The target is a transcription regulator PadR N-terminal domain-containing protein: MVTLQNAVKMYIPMTETMYYILLSLVEEKHGYGIMQDVEKITNKRLTLGAGTIYKSISKLEIDGLIKSVKVEDRRKIYKTTELGREILEIEVKRLNELNRNGILLLERSK

The starting antibody Fv, with heavy (H:) and light (L:) chains each numbered sequentially: VH: QVQLVQSGAEVKKPGASVKVSCKASGYALPFAHINWVRQAPGQGLEWMGEIAFATGETYYDEKFQGRVTMTRDTSISTAYMELSRLRSDDTAVYYCARTLHMEDTVEIYWGQGTTVTVSS VL: DIQMTQSPSFLSASVGDRVTITCRASQSIKKYLAWYQQKPEKAPKRLIYKASILDSGVPSRFSGSGSGTEFTLTISSLQPEDFATYYCQQTNFNPGTFGQGTKLEIK

Every structure here, and every gain, loss or tie, is computed rather than measured.

Trial 1. Is H:H33Y likely to strengthen binding over the starting design, our first reference?

Prediction: No, probably neutral. In CDR-H1, H:His33 rests against target Arg75, and tyrosine does the same, although H:Thr99 loses its hydrogen bond to that arginine. Either flat ring seems an adequate partner. The reference stays.

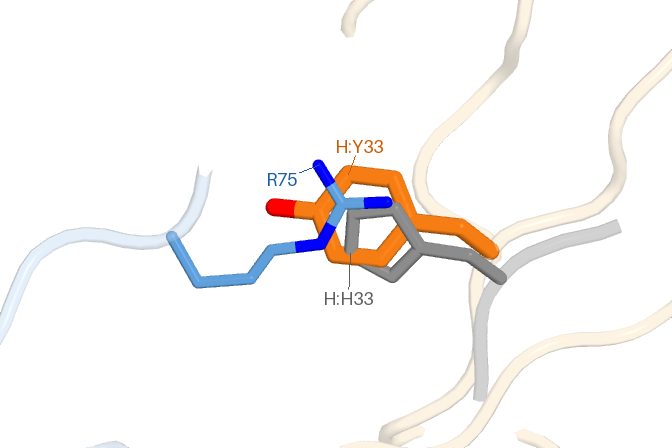
H:H33Y beside target Arg75, with the old side chain gray, the new one orange and target residues blue. The close-ups each come from a single predicted structure, whose polar contacts are dashed; only those that persist from model to model count as bonds in the text.

Trial 2. Pick the word for the L:K30R/L:G96D variant's expected binding: stronger or weaker?

Prediction: Weaker. In the reference, L:Lys30 of CDR-L1 forms a salt bridge with target Glu72, and L:Gly96 of CDR-L3 grazes target Arg74. The new charges look complementary, yet the variant cannot be placed reliably on the target. Neither mutation can be blamed alone, and both are dropped.

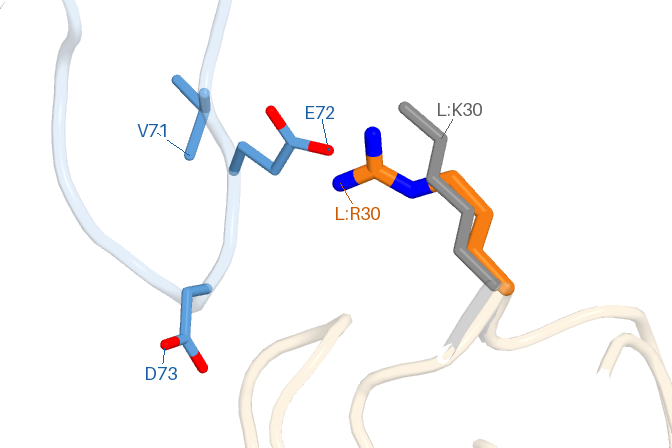
L:K30R, overlaid on the reference pose, with target Val71, Glu72 and Asp73.

Trial 3. Evaluate H:P30V/L:N94F: is it modelled as a better, worse or equivalent binder?

Prediction: Equivalent. In CDR-H1, valine inherits proline's contact with target Ala50. In CDR-L3, phenylalanine keeps asparagine's contact with target Arg74 and also reaches Val71. Losses elsewhere may offset this nonpolar packing: H:Ala28 leaves target Tyr32, H:His101 leaves target His30, and L:Thr91 no longer hydrogen-bonds to target Asp73. The reference is unchanged.

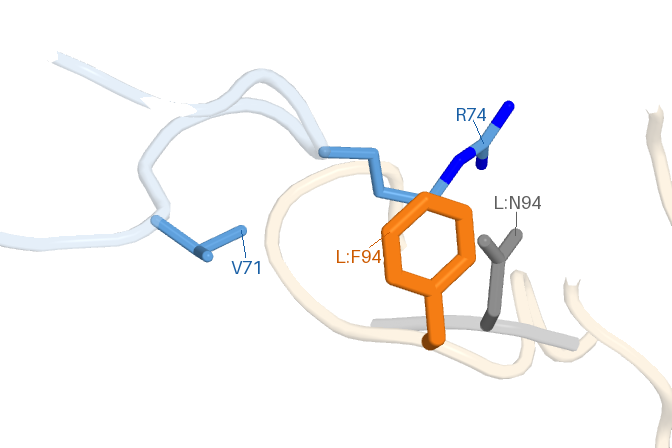
L:N94F with target Val71 and Arg74.

Trial 4. Would you estimate that H:N35D/L:N92L improves, impairs or maintains binding?

Prediction: Likely impairs it severely. H:Asn35 in CDR-H1 hydrogen-bonds to target Arg74, while L:Asn92 in CDR-L3 bonds to the backbone of target Asp73 and, through its own backbone, to that of Arg74. Leucine's side chain cannot hydrogen-bond, which may matter, but the variant has no dependable pose and the two effects cannot be separated. Neither mutation is kept.

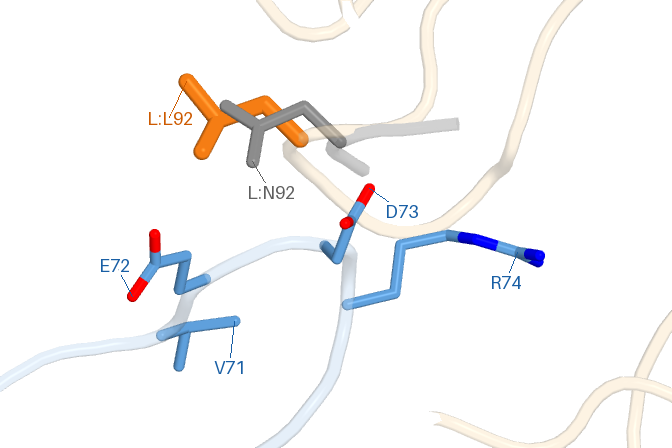
L:N92L with target Val71, Glu72, Asp73 and Arg74.

Trial 5. Is L:N94D likely to strengthen binding?

Prediction: No, it probably weakens it greatly. L:Asn94 lies against target Arg74, so aspartate might seem a natural partner, but the variant's placement becomes uncertain. Since neutral asparagine and phenylalanine both appear tolerated, one inference is that a charge here costs more to strip of water than it recovers from the arginine. The reference stands.

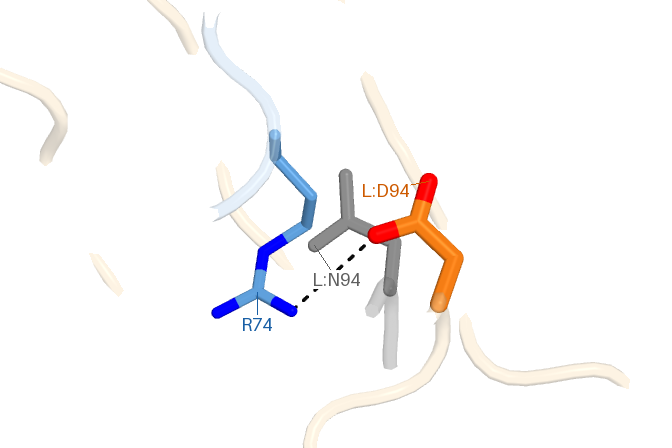
L:N94D with target Arg74.

Trial 6. Which word fits the H:L100I variant's expected binding: stronger or weaker?

Prediction: Weaker. H:Leu100 in CDR-H3 packs against the ring of target Tyr32, and with isoleucine no clear binding arrangement emerges. Isoleucine is the same size but branches nearer the backbone, so shape may matter more than hydrophobicity alone. Leucine stays.

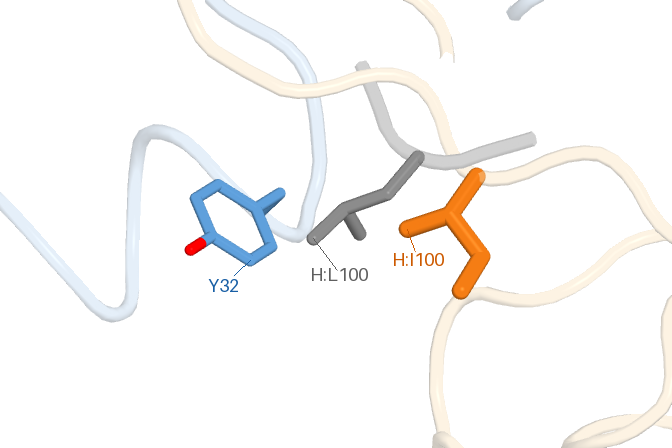
H:L100I with target Tyr32.

Trial 7. Evaluate H:T99E: should we expect a better, worse or equivalent binder?

Prediction: Better binder. H:Thr99 in CDR-H3 hydrogen-bonds to target Arg75, whereas the longer, negatively charged glutamate forms salt bridges with both Arg74 and Arg75. This pairing plausibly outweighs the lost packing between H:His101 and target His30. The variant becomes the reference.

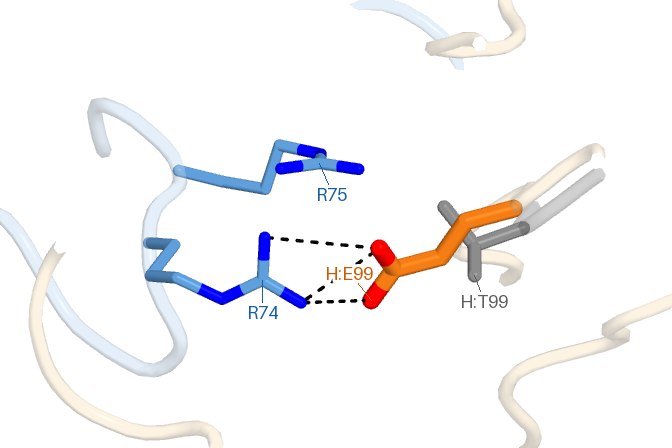
H:T99E with target Arg74 and Arg75.

Trial 8. With H:Glu99 in place, is H:L100I expected to improve, impair or maintain binding?

Prediction: Likely impairs. Isoleucine gives up leucine's packing against target Tyr32 and finds no lasting contact of its own. Hydrogen bonds from the H:Glu103 backbone to target Gln36 and from L:Thr91 to target Asp73 also disappear, suggesting that the altered branching disturbs the wider fit. The mutation is discarded.

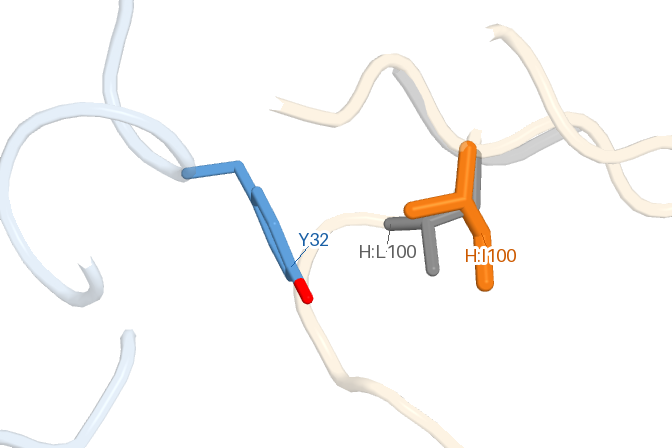
H:L100I beside target Tyr32.

Trial 9. Is H:L100I/L:N92V likely to strengthen binding?

Prediction: No, it probably weakens it greatly. The pair replaces the leucine on target Tyr32 and the asparagine that holds the backbone of target Asp73 and Arg74, leaving no trustworthy pose. The drop exceeds that of H:L100I alone, so valine probably adds harm, perhaps because, like leucine in trial 4, it lacks asparagine's hydrogen-bonding amide. The reference holds.

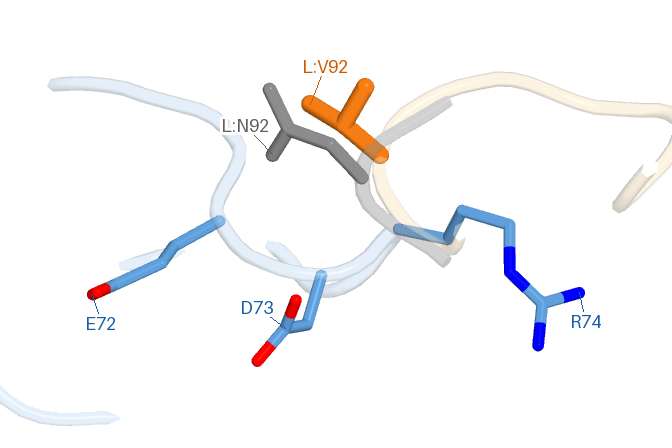
L:N92V with target Glu72, Asp73 and Arg74.

Trial 10. Pick the word for the predicted binding of H:P30L/L:Y32W: stronger or weaker?

Prediction: Much weaker. H:Pro30 only brushes target Ala50, whereas L:Tyr32 in CDR-L1 lies against target Glu72 and Asp73 and hydrogen-bonds to Glu72. Tryptophan is bulkier and lacks the hydroxyl, making it a plausible culprit, but the variant's geometry is unresolved and H:P30L may contribute. Both are dropped.

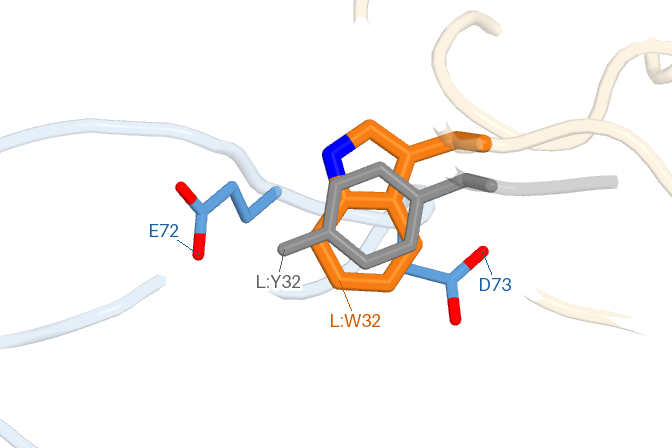
L:Y32W with target Glu72 and Asp73.

Trial 11. Evaluate H:N35Y: is it modelled as a better, worse or equivalent binder?

Prediction: Worse binder. In this reference H:Asn35 makes only marginal contact with target Arg74, and tyrosine does no more. Meanwhile H:Glu50 in CDR-H2 loses its salt bridge to target Arg75, possibly because the large ring crowds the charged cluster. Asparagine is retained.

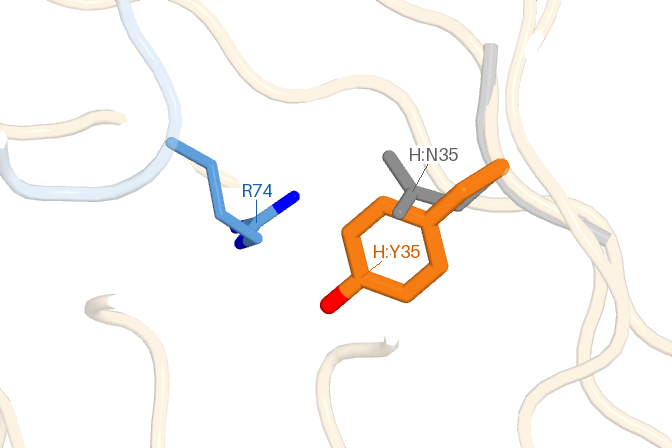
H:N35Y with target Arg74.

Trial 12. Would you estimate that L:F93T improves, impairs or maintains binding?

Prediction: Likely maintains. This CDR-L3 position merely skims target Arg74, whether it holds a large aromatic or a small polar residue, so its side chain appears to contribute little. The reference keeps phenylalanine.

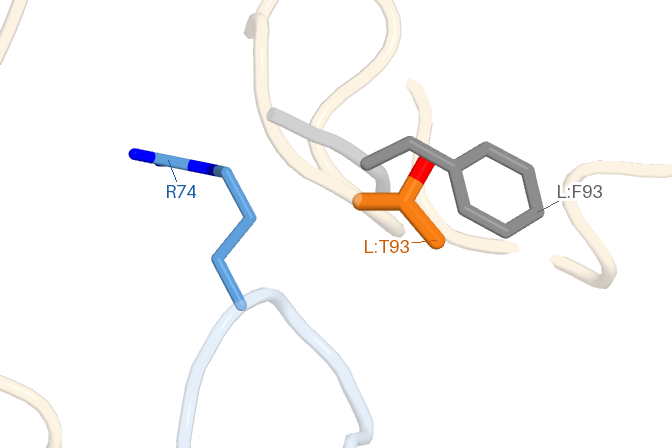
L:F93T with target Arg74.

Trial 13. Is H:L100I/L:K30R likely to strengthen binding?

Prediction: No, it probably weakens it sharply. The original residues pack against target Tyr32 and pair with target Glu72, respectively, and the variant has no convincing placement. It fares worse than H:L100I alone, implicating L:K30R, consistent with trial 2. Arginine preserves the charge, but its longer reach and broader tip may fit less well than lysine. Neither mutation is carried forward.

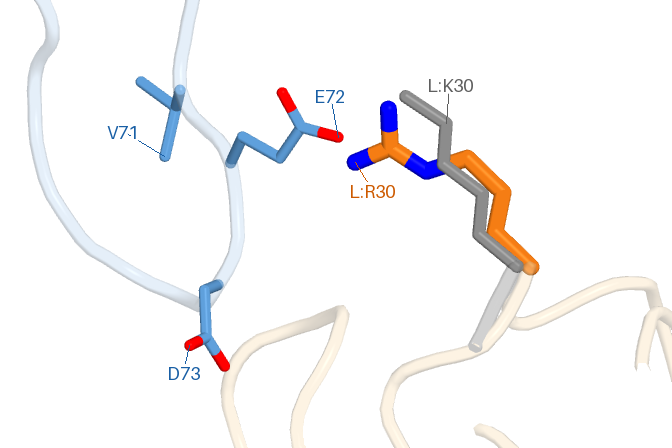
L:K30R, superimposed on the reference pose, with target Val71, Glu72 and Asp73.

Trial 14. Which word fits the expected binding of H:E103R/H:V106I: stronger or weaker?

Prediction: Weaker. Both positions lie in CDR-H3. H:Arg103 keeps the backbone hydrogen bond to target Gln36 and adds a salt bridge to Asp37, while H:Ile106, like the valine before it, hardly meets target Asp73. These contacts do not explain the decline. The reference stays.

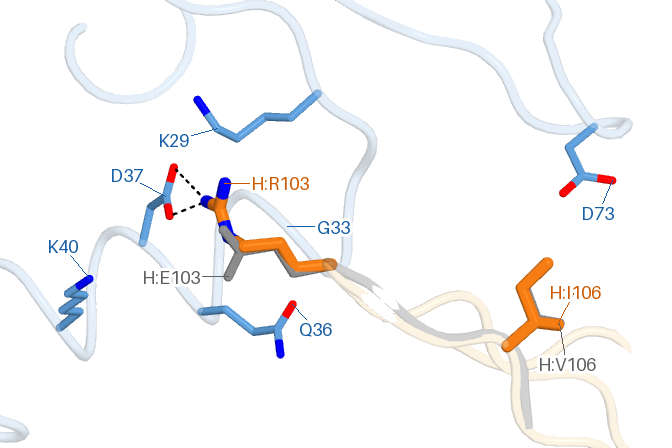
H:E103R/H:V106I with target Lys29, Gly33, Gln36, Asp37, Lys40 and Asp73.

Trial 15. Evaluate L:G96V: should we expect a better, worse or equivalent binder?

Prediction: Better binder. L:Gly96 has no persistent target contact in the reference, whereas valine presses against target Arg74. A small nonpolar side chain probably fills spare room beside the arginine, whose charge is already met by H:Glu50 and H:Glu99. This variant becomes the reference.

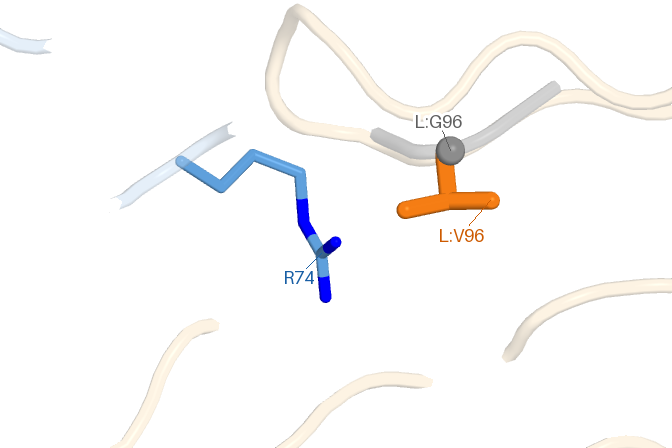
L:G96V with target Arg74.

Trial 16. Is H:P30G/H:A52L expected to improve, impair or maintain binding?

Prediction: Likely improves. In CDR-H2, H:Ala52 makes no consistent contact, but leucine reaches the ring of target Tyr54. H:Gly30, like proline, only grazes target Ala50. Elsewhere, H:Ala54 gains packing against target Ala50 and H:His101 a backbone hydrogen bond to target His30, while H:Ala28 parts from target Tyr32. Added hydrophobic contact and a more flexible CDR-H1 could each help, and the trial does not separate them. Both mutations enter the reference.

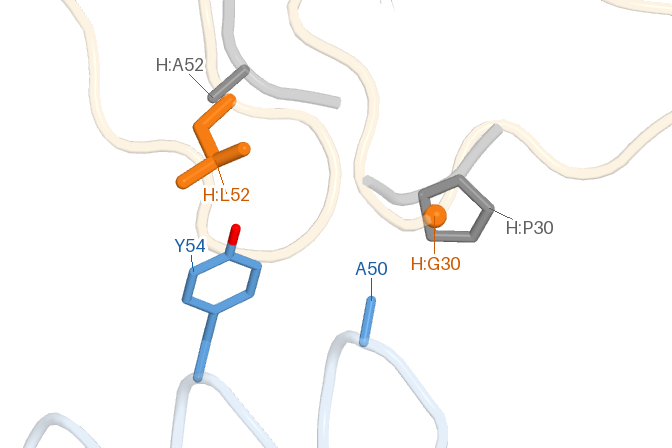
H:P30G/H:A52L with target Ala50 and Tyr54.

The top-ranked design carries H:P30G/H:A52L/H:T99E/L:G96V: VH: QVQLVQSGAEVKKPGASVKVSCKASGYALGFAHINWVRQAPGQGLEWMGEILFATGETYYDEKFQGRVTMTRDTSISTAYMELSRLRSDDTAVYYCARELHMEDTVEIYWGQGTTVTVSS VL: DIQMTQSPSFLSASVGDRVTITCRASQSIKKYLAWYQQKPEKAPKRLIYKASILDSGVPSRFSGSGSGTEFTLTISSLQPEDFATYYCQQTNFNPVTFGQGTKLEIK

It is predicted to bind far better than the start, with moderate confidence in the modelled interface.

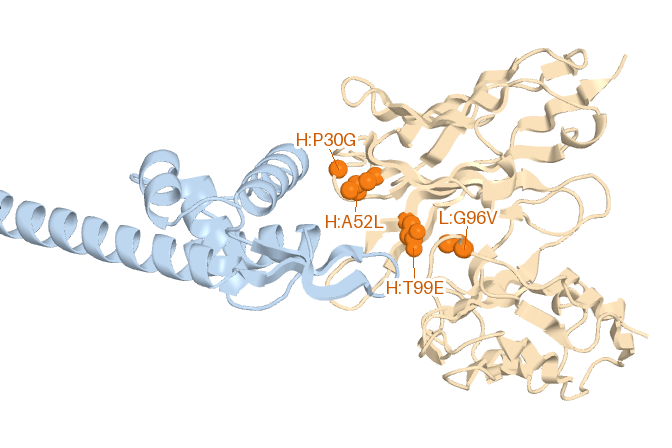
The whole final complex, with the target pale blue, the binder pale orange and side chains that differ from the start as orange spheres.

Against this target, the predictions favor surrounding its Arg74 with glutamates at H:50 and H:99, compact nonpolar packing from L:Val96 and a neutral residue at L:94. Along target Glu72 to Arg74, they favor the charge of L:Lys30 and the hydrogen bonds of L:Tyr32, L:Thr91 and L:Asn92. Nearby, H:His101 rests on target Asp73 and Arg75, and H:Glu57 pairs with target Lys76, though neither binder position is varied.

On the target's helices, the predictions favor aromatic and aliphatic side chains. H:Phe31, also unvaried, spans the patch, H:Leu100 and H:Met102 cover target Tyr32, and H:Leu52, introduced alongside H:Gly30, joins H:Ala54 and H:Thr55 on target Tyr54.

They disfavor isoleucine at H:100, aspartate at L:94 and tyrosine at H:35. Evidence from paired mutations also counts against aliphatic residues at L:92, arginine at L:30 and, less certainly, tryptophan at L:32. Neither a conservative swap nor an extra salt bridge is automatically safe for predicted binding.